# Shaping a minibinder against a HicB family protein

The target was a HicB family protein from Actinomycetota, possibly a single domain of it. Its site combined a β-sheet, with an edge available for backbone pairing, and a neighbouring helical surface bearing both hydrophobic and acidic side chains.

Target sequence: MKTYQASVERDGKFWLIHIPGIGVTQARHLRELDEMARDLVVAMTGETPDSFSLEVTTRLPEEVQEHLRKAAQLRAESSRTQSEAAAEIRIAARQLVDAGLPLRDVGKLLGVSYQRAHQLAS

Starting binder, 72 residues: MDEIARVIFRFLRENFETMTAEELAAGLEELFGGGVSVEVEETEDYLIVRYRRVDSPEVQVVFFAKDRYRPQ

Co-folded model of the target and the binder:
Amino acid sequence: MKTYQASVERDGKFWLIHIPGIGVTQARHLRELDEMARDLVVAMTGETPDSFSLEVTTRLPEEVQEHLRKAAQLRAESSRTQSEAAAEIRIAARQLVDAGLPLRDVGKLLGVSYQRAHQLAS
Amino acid sequence: MDEIARVIFRFLRENFETMTAEELAAGLEELFGGGVSVEVEETEDYLIVRYRRVDSPEVQVVFFAKDRYRPQ
Repeated sequence: MKTYQASVERDGKFWLIHIPGIGVTQARHLRELDEMARDLVVAMTGETPDSFSLEVTTRLPEEVQEHLRKAAQLRAESSRTQSEAAAEIRIAARQLVDAGLPLRDVGKLLGVSYQRAHQLAS
Repeated sequence: MDEIARVIFRFLRENFETMTAEELAAGLEELFGGGVSVEVEETEDYLIVRYRRVDSPEVQVVFFAKDRYRPQ
């Protein structure tokens, strides 16, 4: 299944859609991007609208793109550190159970429900 | 490239209801001072503009959906 790259940028009150090797079209609203890009590909290639995929990239000012890339990096790091924190609290829960604490006390000490303390210590 | 396409879209939006495909092509060539060769193909729903800078072999395409710009 062929994939076309579509580059999208703002042009006044319209969106300009560029598909390299195929052509350029425009849309009034972002919700029309897929339809307009597909119409362009169909008109120029004769392929059916469902026989290809589109990968759409919106061109933003470079400084904005840098902020978005950094945000994505930070979200990925946050996900990883949250997984590490979950692993550490599981170890703590298991050690408290091994020390003989009842699960209700483990839950209170760790700030979790009884059910959650049971899951963490399993 | 993107600049030429933007000028073409504006010209088409302003004139597509009052000019034939041949008139649109001639108007665009005049607008660009003879520096761009232009052909316009019209279908029921679309205008397809093929253009090329006279100093380049590369043909570019502008695809204009007529029904998106008509008054309601």

All structures and effects on binding described here were inferred by computation, not observed in experiments.

Initially, binder R6, F9 and R13 in helix 1 lay against the target sheet. Binder V61 and F63 in strand 3 paired with the backbone of target V24, while binder R68 and Y69 added contacts from a loop. Each mutant was built on, and compared with, the working design, meaning the best one so far.

## 1. R13L/R50K

R13L/R50K was predicted to be deleterious. Binder R13 had packed against target F14 and hydrogen-bonded to target Q26. Leucine kept the packing but, having no polar group, lost the bond. Binder position 50 gave up only a marginal contact with target M44, so the missing bond was the likelier cause. The working design was unchanged.

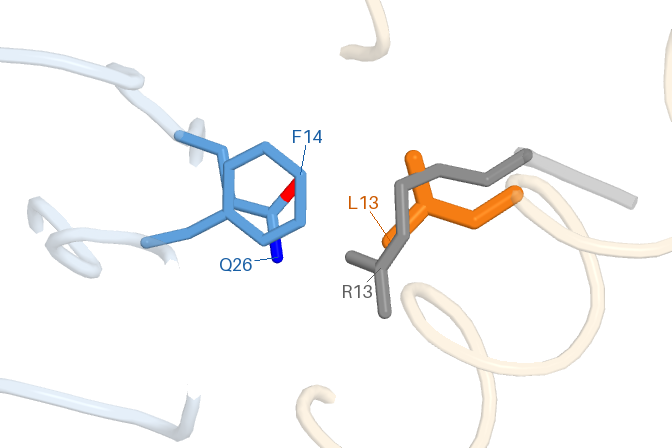
R13L beside target F14 and Q26, with the old side chain in gray, the new one in orange and target residues in blue. Here and below, any dashes link polar atoms that lie close in one sampled model; the text follows the consensus of the predictions, so the two can differ.

## 2. Y46F/V61Y

With Y46F/V61Y, the modelled interface deteriorated sharply. Removing the hydroxyl at binder position 46, in strand 2, cost a hydrogen bond to target D39. Binder Y61 retained valine's backbone pairing with target V24 and packing on target M44, but the bond from binder Y69 to target Q26 disappeared. The bulky ring may have shifted strand 3, though either swap could have contributed. Neither was kept.

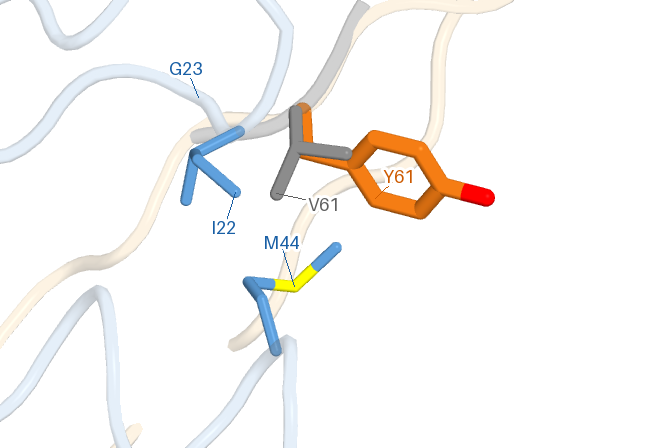
V61Y with target I22, G23 and M44.

## 3. R50I/F63N

R50I/F63N scored far below the working design and was discarded. Binder F63 had bonded through its backbone to target V24 and T25 and packed against target T25, D39, L40 and A43. The mutant could not be docked with confidence, so its contacts were unknown. Since binder R50 had only grazed the target, replacing the central ring with a small polar amide was the more plausible problem.

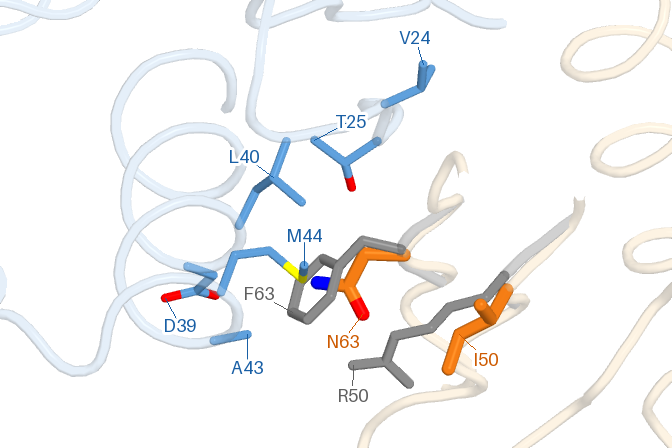
F63N and R50I with target V24, T25, D39, L40, A43 and M44.

## 4. A5G/F63W

A5G/F63W was predicted to impair binding. Binder W63 preserved the backbone bonds and reached target M44, but stopped packing against target T25 and D39, suggesting that the larger ring fitted differently. Binder position 5 made no stable contact in either form, although glycine could have loosened helix 1. The working design stayed.

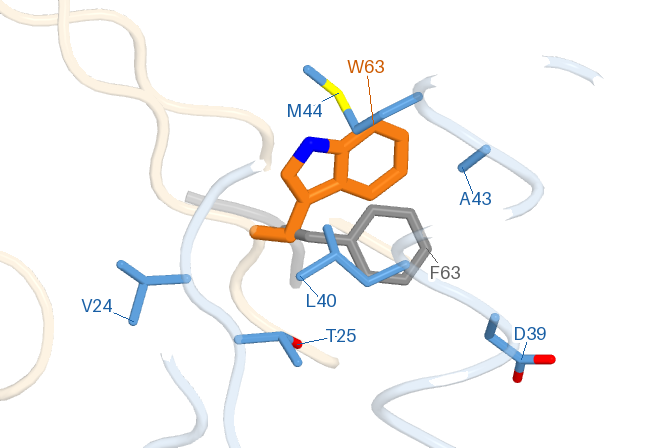
F63W among target V24, T25, D39, L40, A43 and M44.

## 5. D2E/F9H

D2E/F9H was predicted to destabilize the complex greatly and was set aside. Binder F9 had covered target L16, V24, T25 and Q26, whereas binder D2 had no lasting contact. No reliable binding mode emerged for the mutant. A polar histidine probably suited this partly hydrophobic patch poorly, but its effect was not separated from that of D2E.

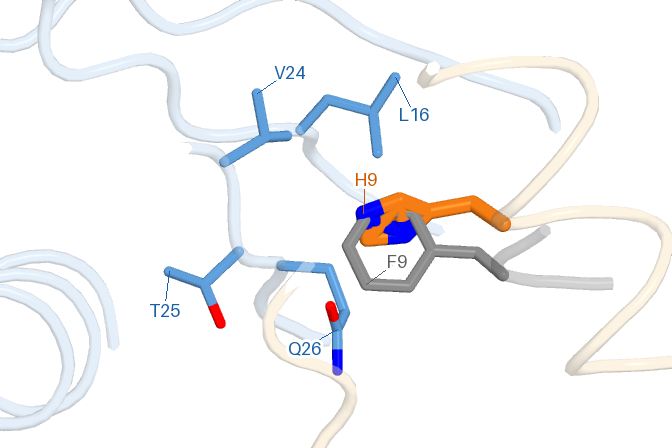
F9H with target L16, V24, T25 and Q26.

## 6. F9L/I48L

F9L/I48L was predicted to be beneficial and became the working design. Of phenylalanine's partners, binder L9 kept only target Q26. However, binder A5 now packed on target V24, and binder L48 in strand 2 settled against target M44, which isoleucine had only brushed. A smaller nonpolar residue may have let helix 1 sit closer while L48 improved the fit on the methionine. The credit belonged to the pair.

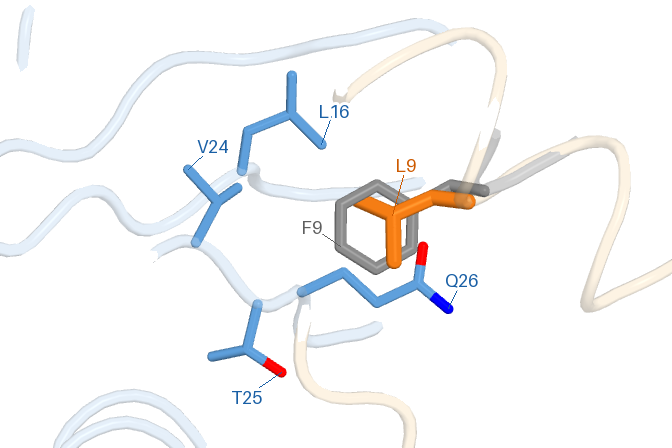
F9L with target L16, V24, T25 and Q26.

## 7. Y46L

Y46L scored below the working design and was not retained. By this stage, binder Y46 made only a glancing contact with target A43. Leucine lost it, and binder L48 also came away from target M44. The ring may therefore have helped to support neighbouring packing despite making little direct contact.

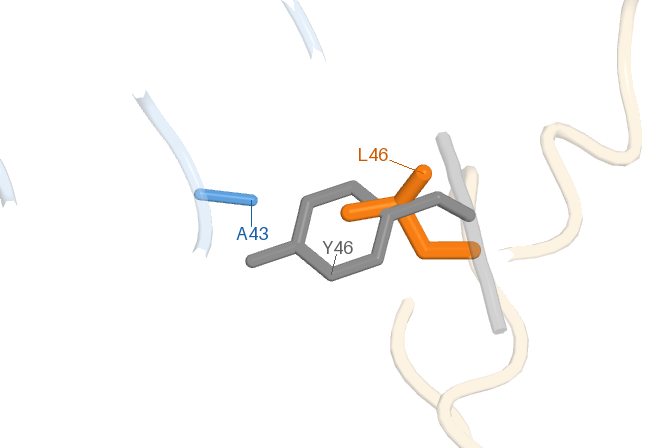
Y46L near target A43.

## 8. V62W

V62W was predicted to be strongly deleterious, and valine stayed. Binder V62 had scarcely contacted target V24, but it lay between the residues that paired with the target strand. With tryptophan, the binder's placement became uncertain. Its bulk may have disturbed the pairing or the binder's own fold; the contacts could not settle which.

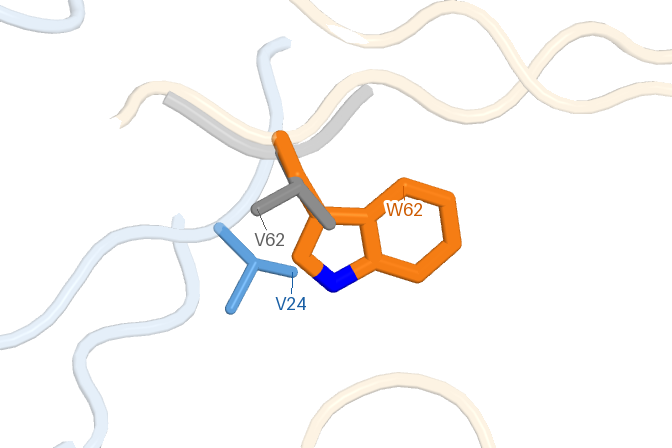
V62W near target V24.

## 9. R6E/Y46I

The modelled interface deteriorated severely with R6E/Y46I. Binder R6 had formed salt bridges with target E9 and D11. Glutamate put a negative charge beside both, presumably turning attraction into repulsion, and a new bridge from binder R10 to target D11 did not rescue the mutant. Binder I46, like leucine before it, made no persistent contact and may have added to the loss. Both swaps were dropped.

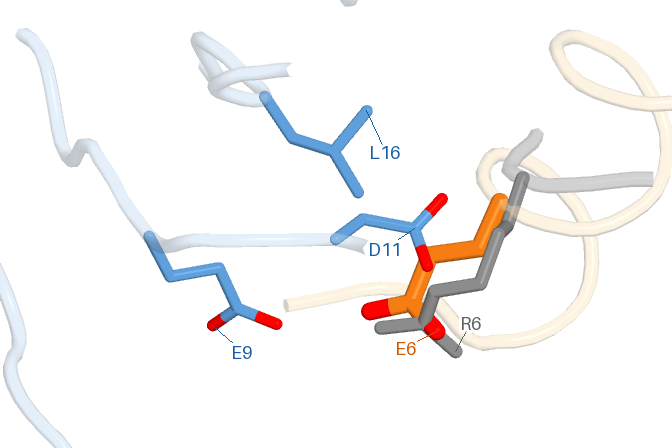
R6E with target E9, D11 and L16.

## 10. F63Y

F63Y was predicted to improve binding and was carried forward. Binder Y63 made the same backbone bonds to target V24 and T25 as phenylalanine, and the same packing against target T25, D39, L40 and A43. These contacts did not explain the gain. A hydroxyl might have suited the polar rim of the site, but no new hydrogen bond appeared.

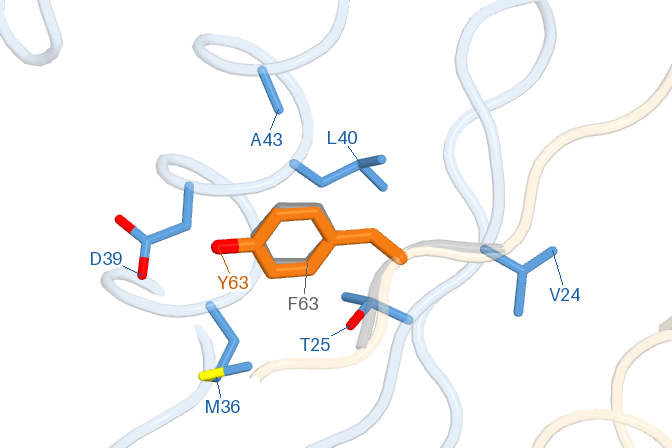
F63Y among target V24, T25, M36, D39, L40 and A43.

## 11. M1R/A65I

M1R/A65I scored far below the working design, which was retained. Binder M1 had packed against target E9, L16 and H18; arginine only skimmed E9, despite their opposite charges. In strand 3, binder I65 made firmer contact with target M36 than alanine had. Lost packing at the N-terminus or crowding by isoleucine could each have been responsible.

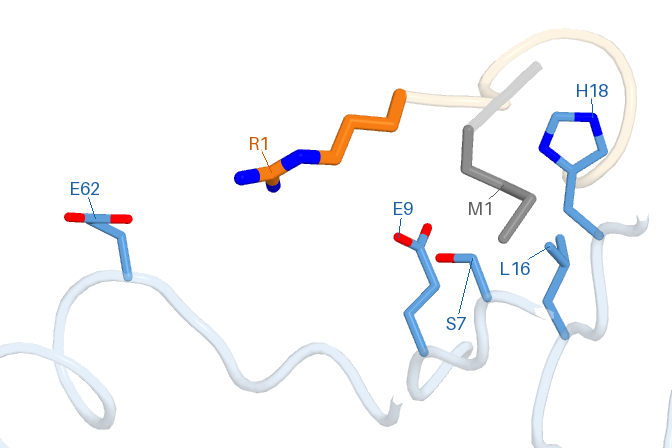
M1R with target S7, E9, L16, H18 and E62.

## 12. Y63L/F64S

Y63L/F64S was predicted to impair binding substantially. Binder L63 kept the backbone bonds and much of the packing, but no longer covered target T25. Binder S64 gained a hydrogen bond to target Q26, which phenylalanine had hardly reached, and further polar contacts formed with target D11 and D39. These apparently could not offset removing two adjacent rings from strand 3, and the mutant was dropped.

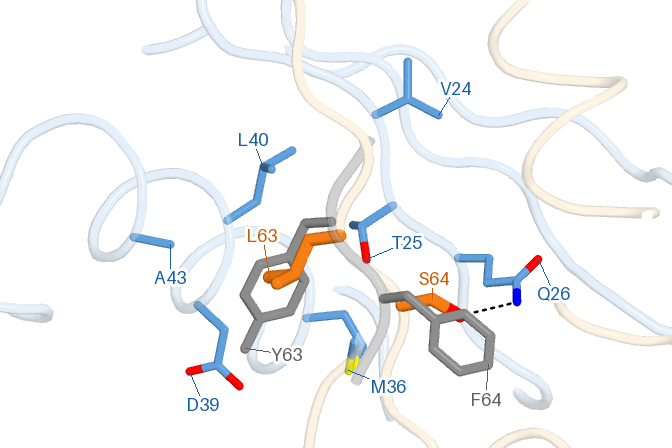
Y63L and F64S with target V24, T25, Q26, M36, D39, L40 and A43.

## 13. D2L/E17L

With D2L/E17L, the modelled interface improved, giving a new working design. Binder L2 packed on target L16 and H18, where aspartate had made no stable contact. Binder loop position 17 stayed clear of the target throughout. The added hydrophobic packing was the likely reason, though removing two negative charges might also have helped against an acidic site.

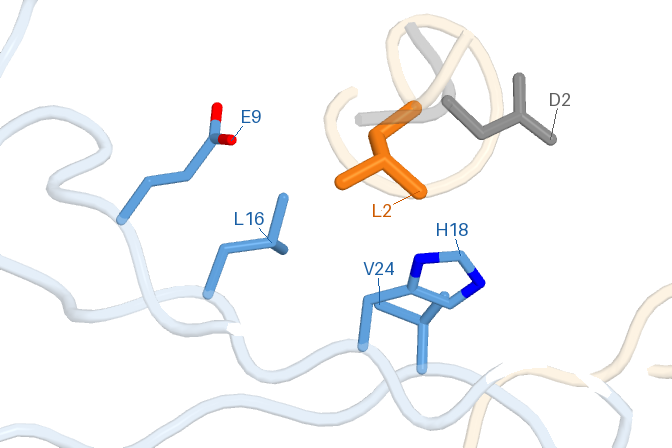
D2L with target E9, L16, H18 and V24.

## 14. L31V/R50F

L31V/R50F was predicted to be neutral and was not adopted. Binder position 31, in helix 2, lay outside the interface. Binder F50 lost arginine's faint contact with target M44 and gained nothing. This tolerance suggested that the partner swaps, R13L and F63N, had caused the earlier losses in mutants involving position 50.

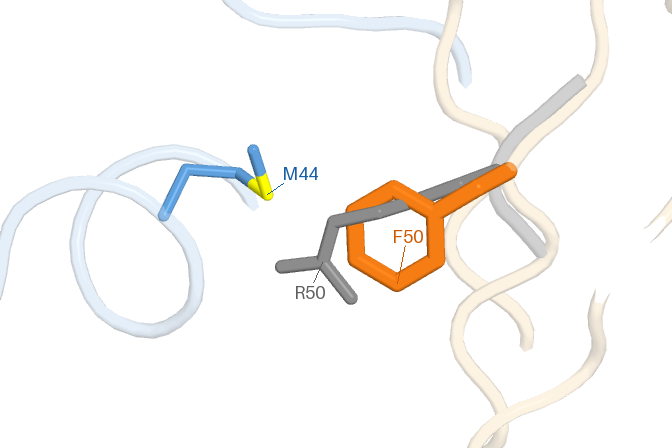
R50F near target M44.

## 15. T20S/G35K

T20S/G35K scored about level with the working design, which stayed. Both positions were in binder loops, and neither engaged the target before or after. The added positive charge, having no partner, brought no evident benefit.

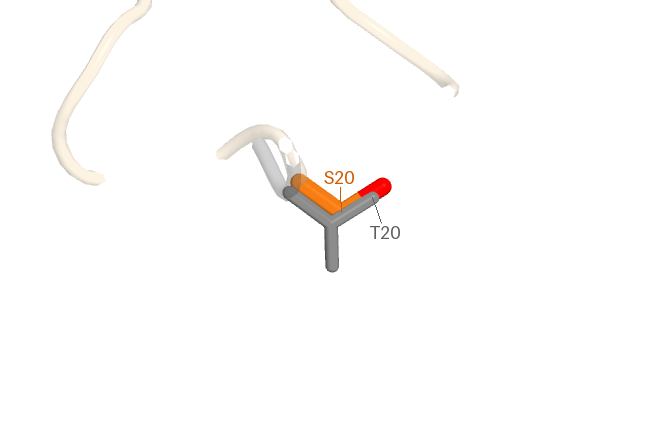
T20S, with no target residue close enough to be drawn.

## 16. R6N/V61Q

R6N/V61Q was predicted to destabilize the complex markedly. Binder N6 hydrogen-bonded to target D11 but could not replace arginine's salt bridges to target E9 and D11. Binder Q61 retained valine's contacts and added a bond to the backbone of target I22. The lost charge was a plausible cause, as was exchanging a strand-favoring valine for a flexible polar residue beside target M44. Neither swap was kept.

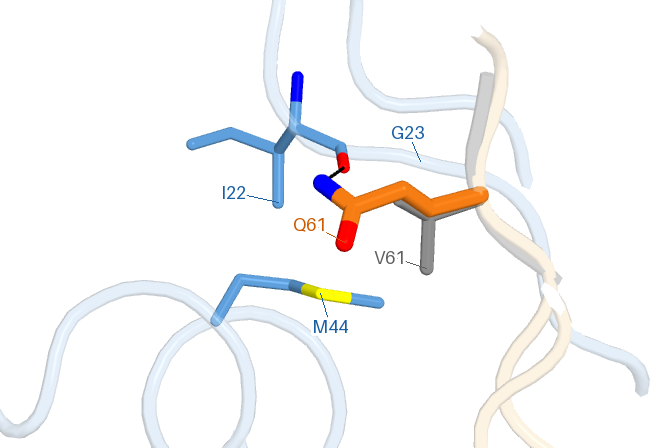
V61Q with target I22, G23 and M44.

## 17. Y46F

Y46F left predicted binding essentially unchanged, and tyrosine was retained. Both rings packed on target A43, while binder R68 traded a salt bridge with target E32 for one with target D39. Set beside Y46L, this implied that the ring mattered more than its hydroxyl. It also pointed toward V61Y as the trouble in mutant 2, although the background had since changed.

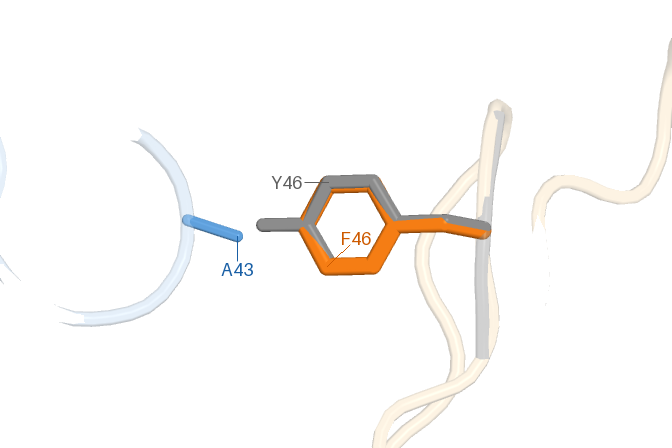
Y46F beside target A43.

## 18. R13K/Y63N

R13K/Y63N was predicted to be highly deleterious and was discarded. Binder K13 kept the positive charge but lost arginine's hydrogen bond to target Q26 and its firm packing on target F14 and Q26. Binder N63 preserved the backbone bonds yet shed all of tyrosine's packing, and binder Y46 and L48 left target A43 and M44. Strand pairing was apparently insufficient without the surrounding side-chain contacts.

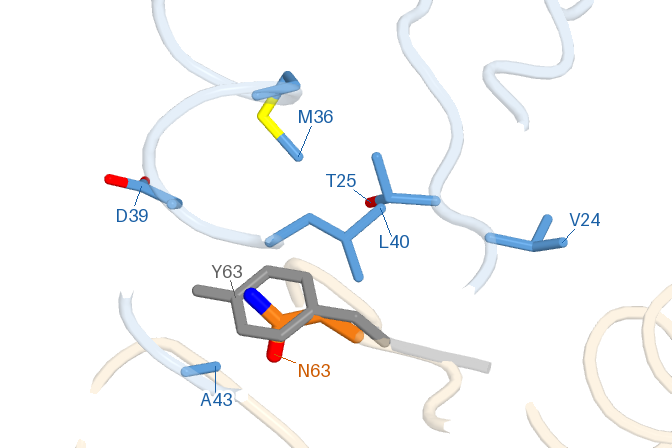
Y63N among target V24, T25, M36, D39, L40 and A43.

## 19. L31V

L31V on its own was predicted to be neutral, so leucine remained. Neither side chain at this binder position in helix 2 made lasting contact with the target, in agreement with mutant 14.

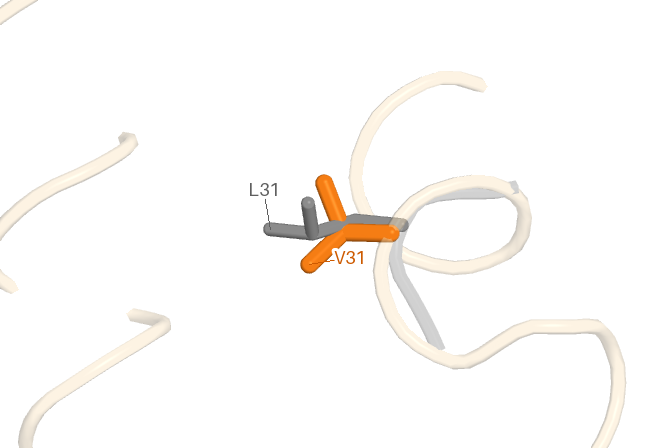
L31V, with no target residue near enough to be shown.

## The resulting design

The best design was mutant 13, which carried D2L/F9L/E17L/I48L/F63Y. It scored far above the starting binder, and its interface was predicted with confidence.

Final sequence: MLEIARVILRFLRENFLTMTAEELAAGLEELFGGGVSVEVEETEDYLLVRYRRVDSPEVQVVYFAKDRYRPQ

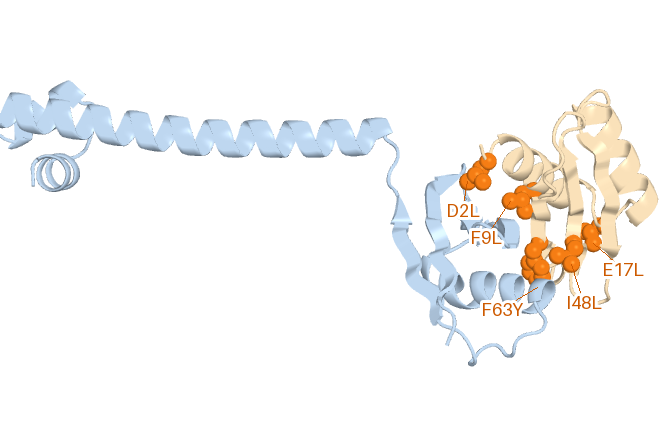
The whole final complex, with the target in pale blue, the binder in pale orange and side chains that differ from the start as orange spheres.

## What this target wanted from a binder

The predictions favored a binder strand paired with target V24 and T25, with valine at binder positions 61 and 62 and a single aromatic ring at 63. Tyrosine did best there, lying across target T25, M36, D39, L40 and A43. Beside it, the models preferred tyrosine or phenylalanine at binder position 46, against target A43.

Leucines at binder positions 2, 9 and 48 featured in the favored mutants, contacting target L16 and H18, Q26, and M44, respectively, although each arrived with a second swap. The models also supported arginine at binder position 6, for target E9 and D11, and at 13, for target F14 and Q26. Binder R68, bridging target E32 and E35, and binder Y69, on target F14, Q26 and R28, completed the interface but were never varied.

The predictions argued against an acidic or neutral residue at binder position 6, histidine at 9, bulky rings at 61 or 62, glutamine at 61, an aliphatic residue at 46, and asparagine, leucine or tryptophan at 63. They also disfavored M1R/A65I. Most of these warnings came from double swaps and so remained inferences. Binder positions 20, 31, 35 and 50 tolerated some change without gain, and added hydrogen bonds did not rescue mutants that had lost central packing or complementary charge.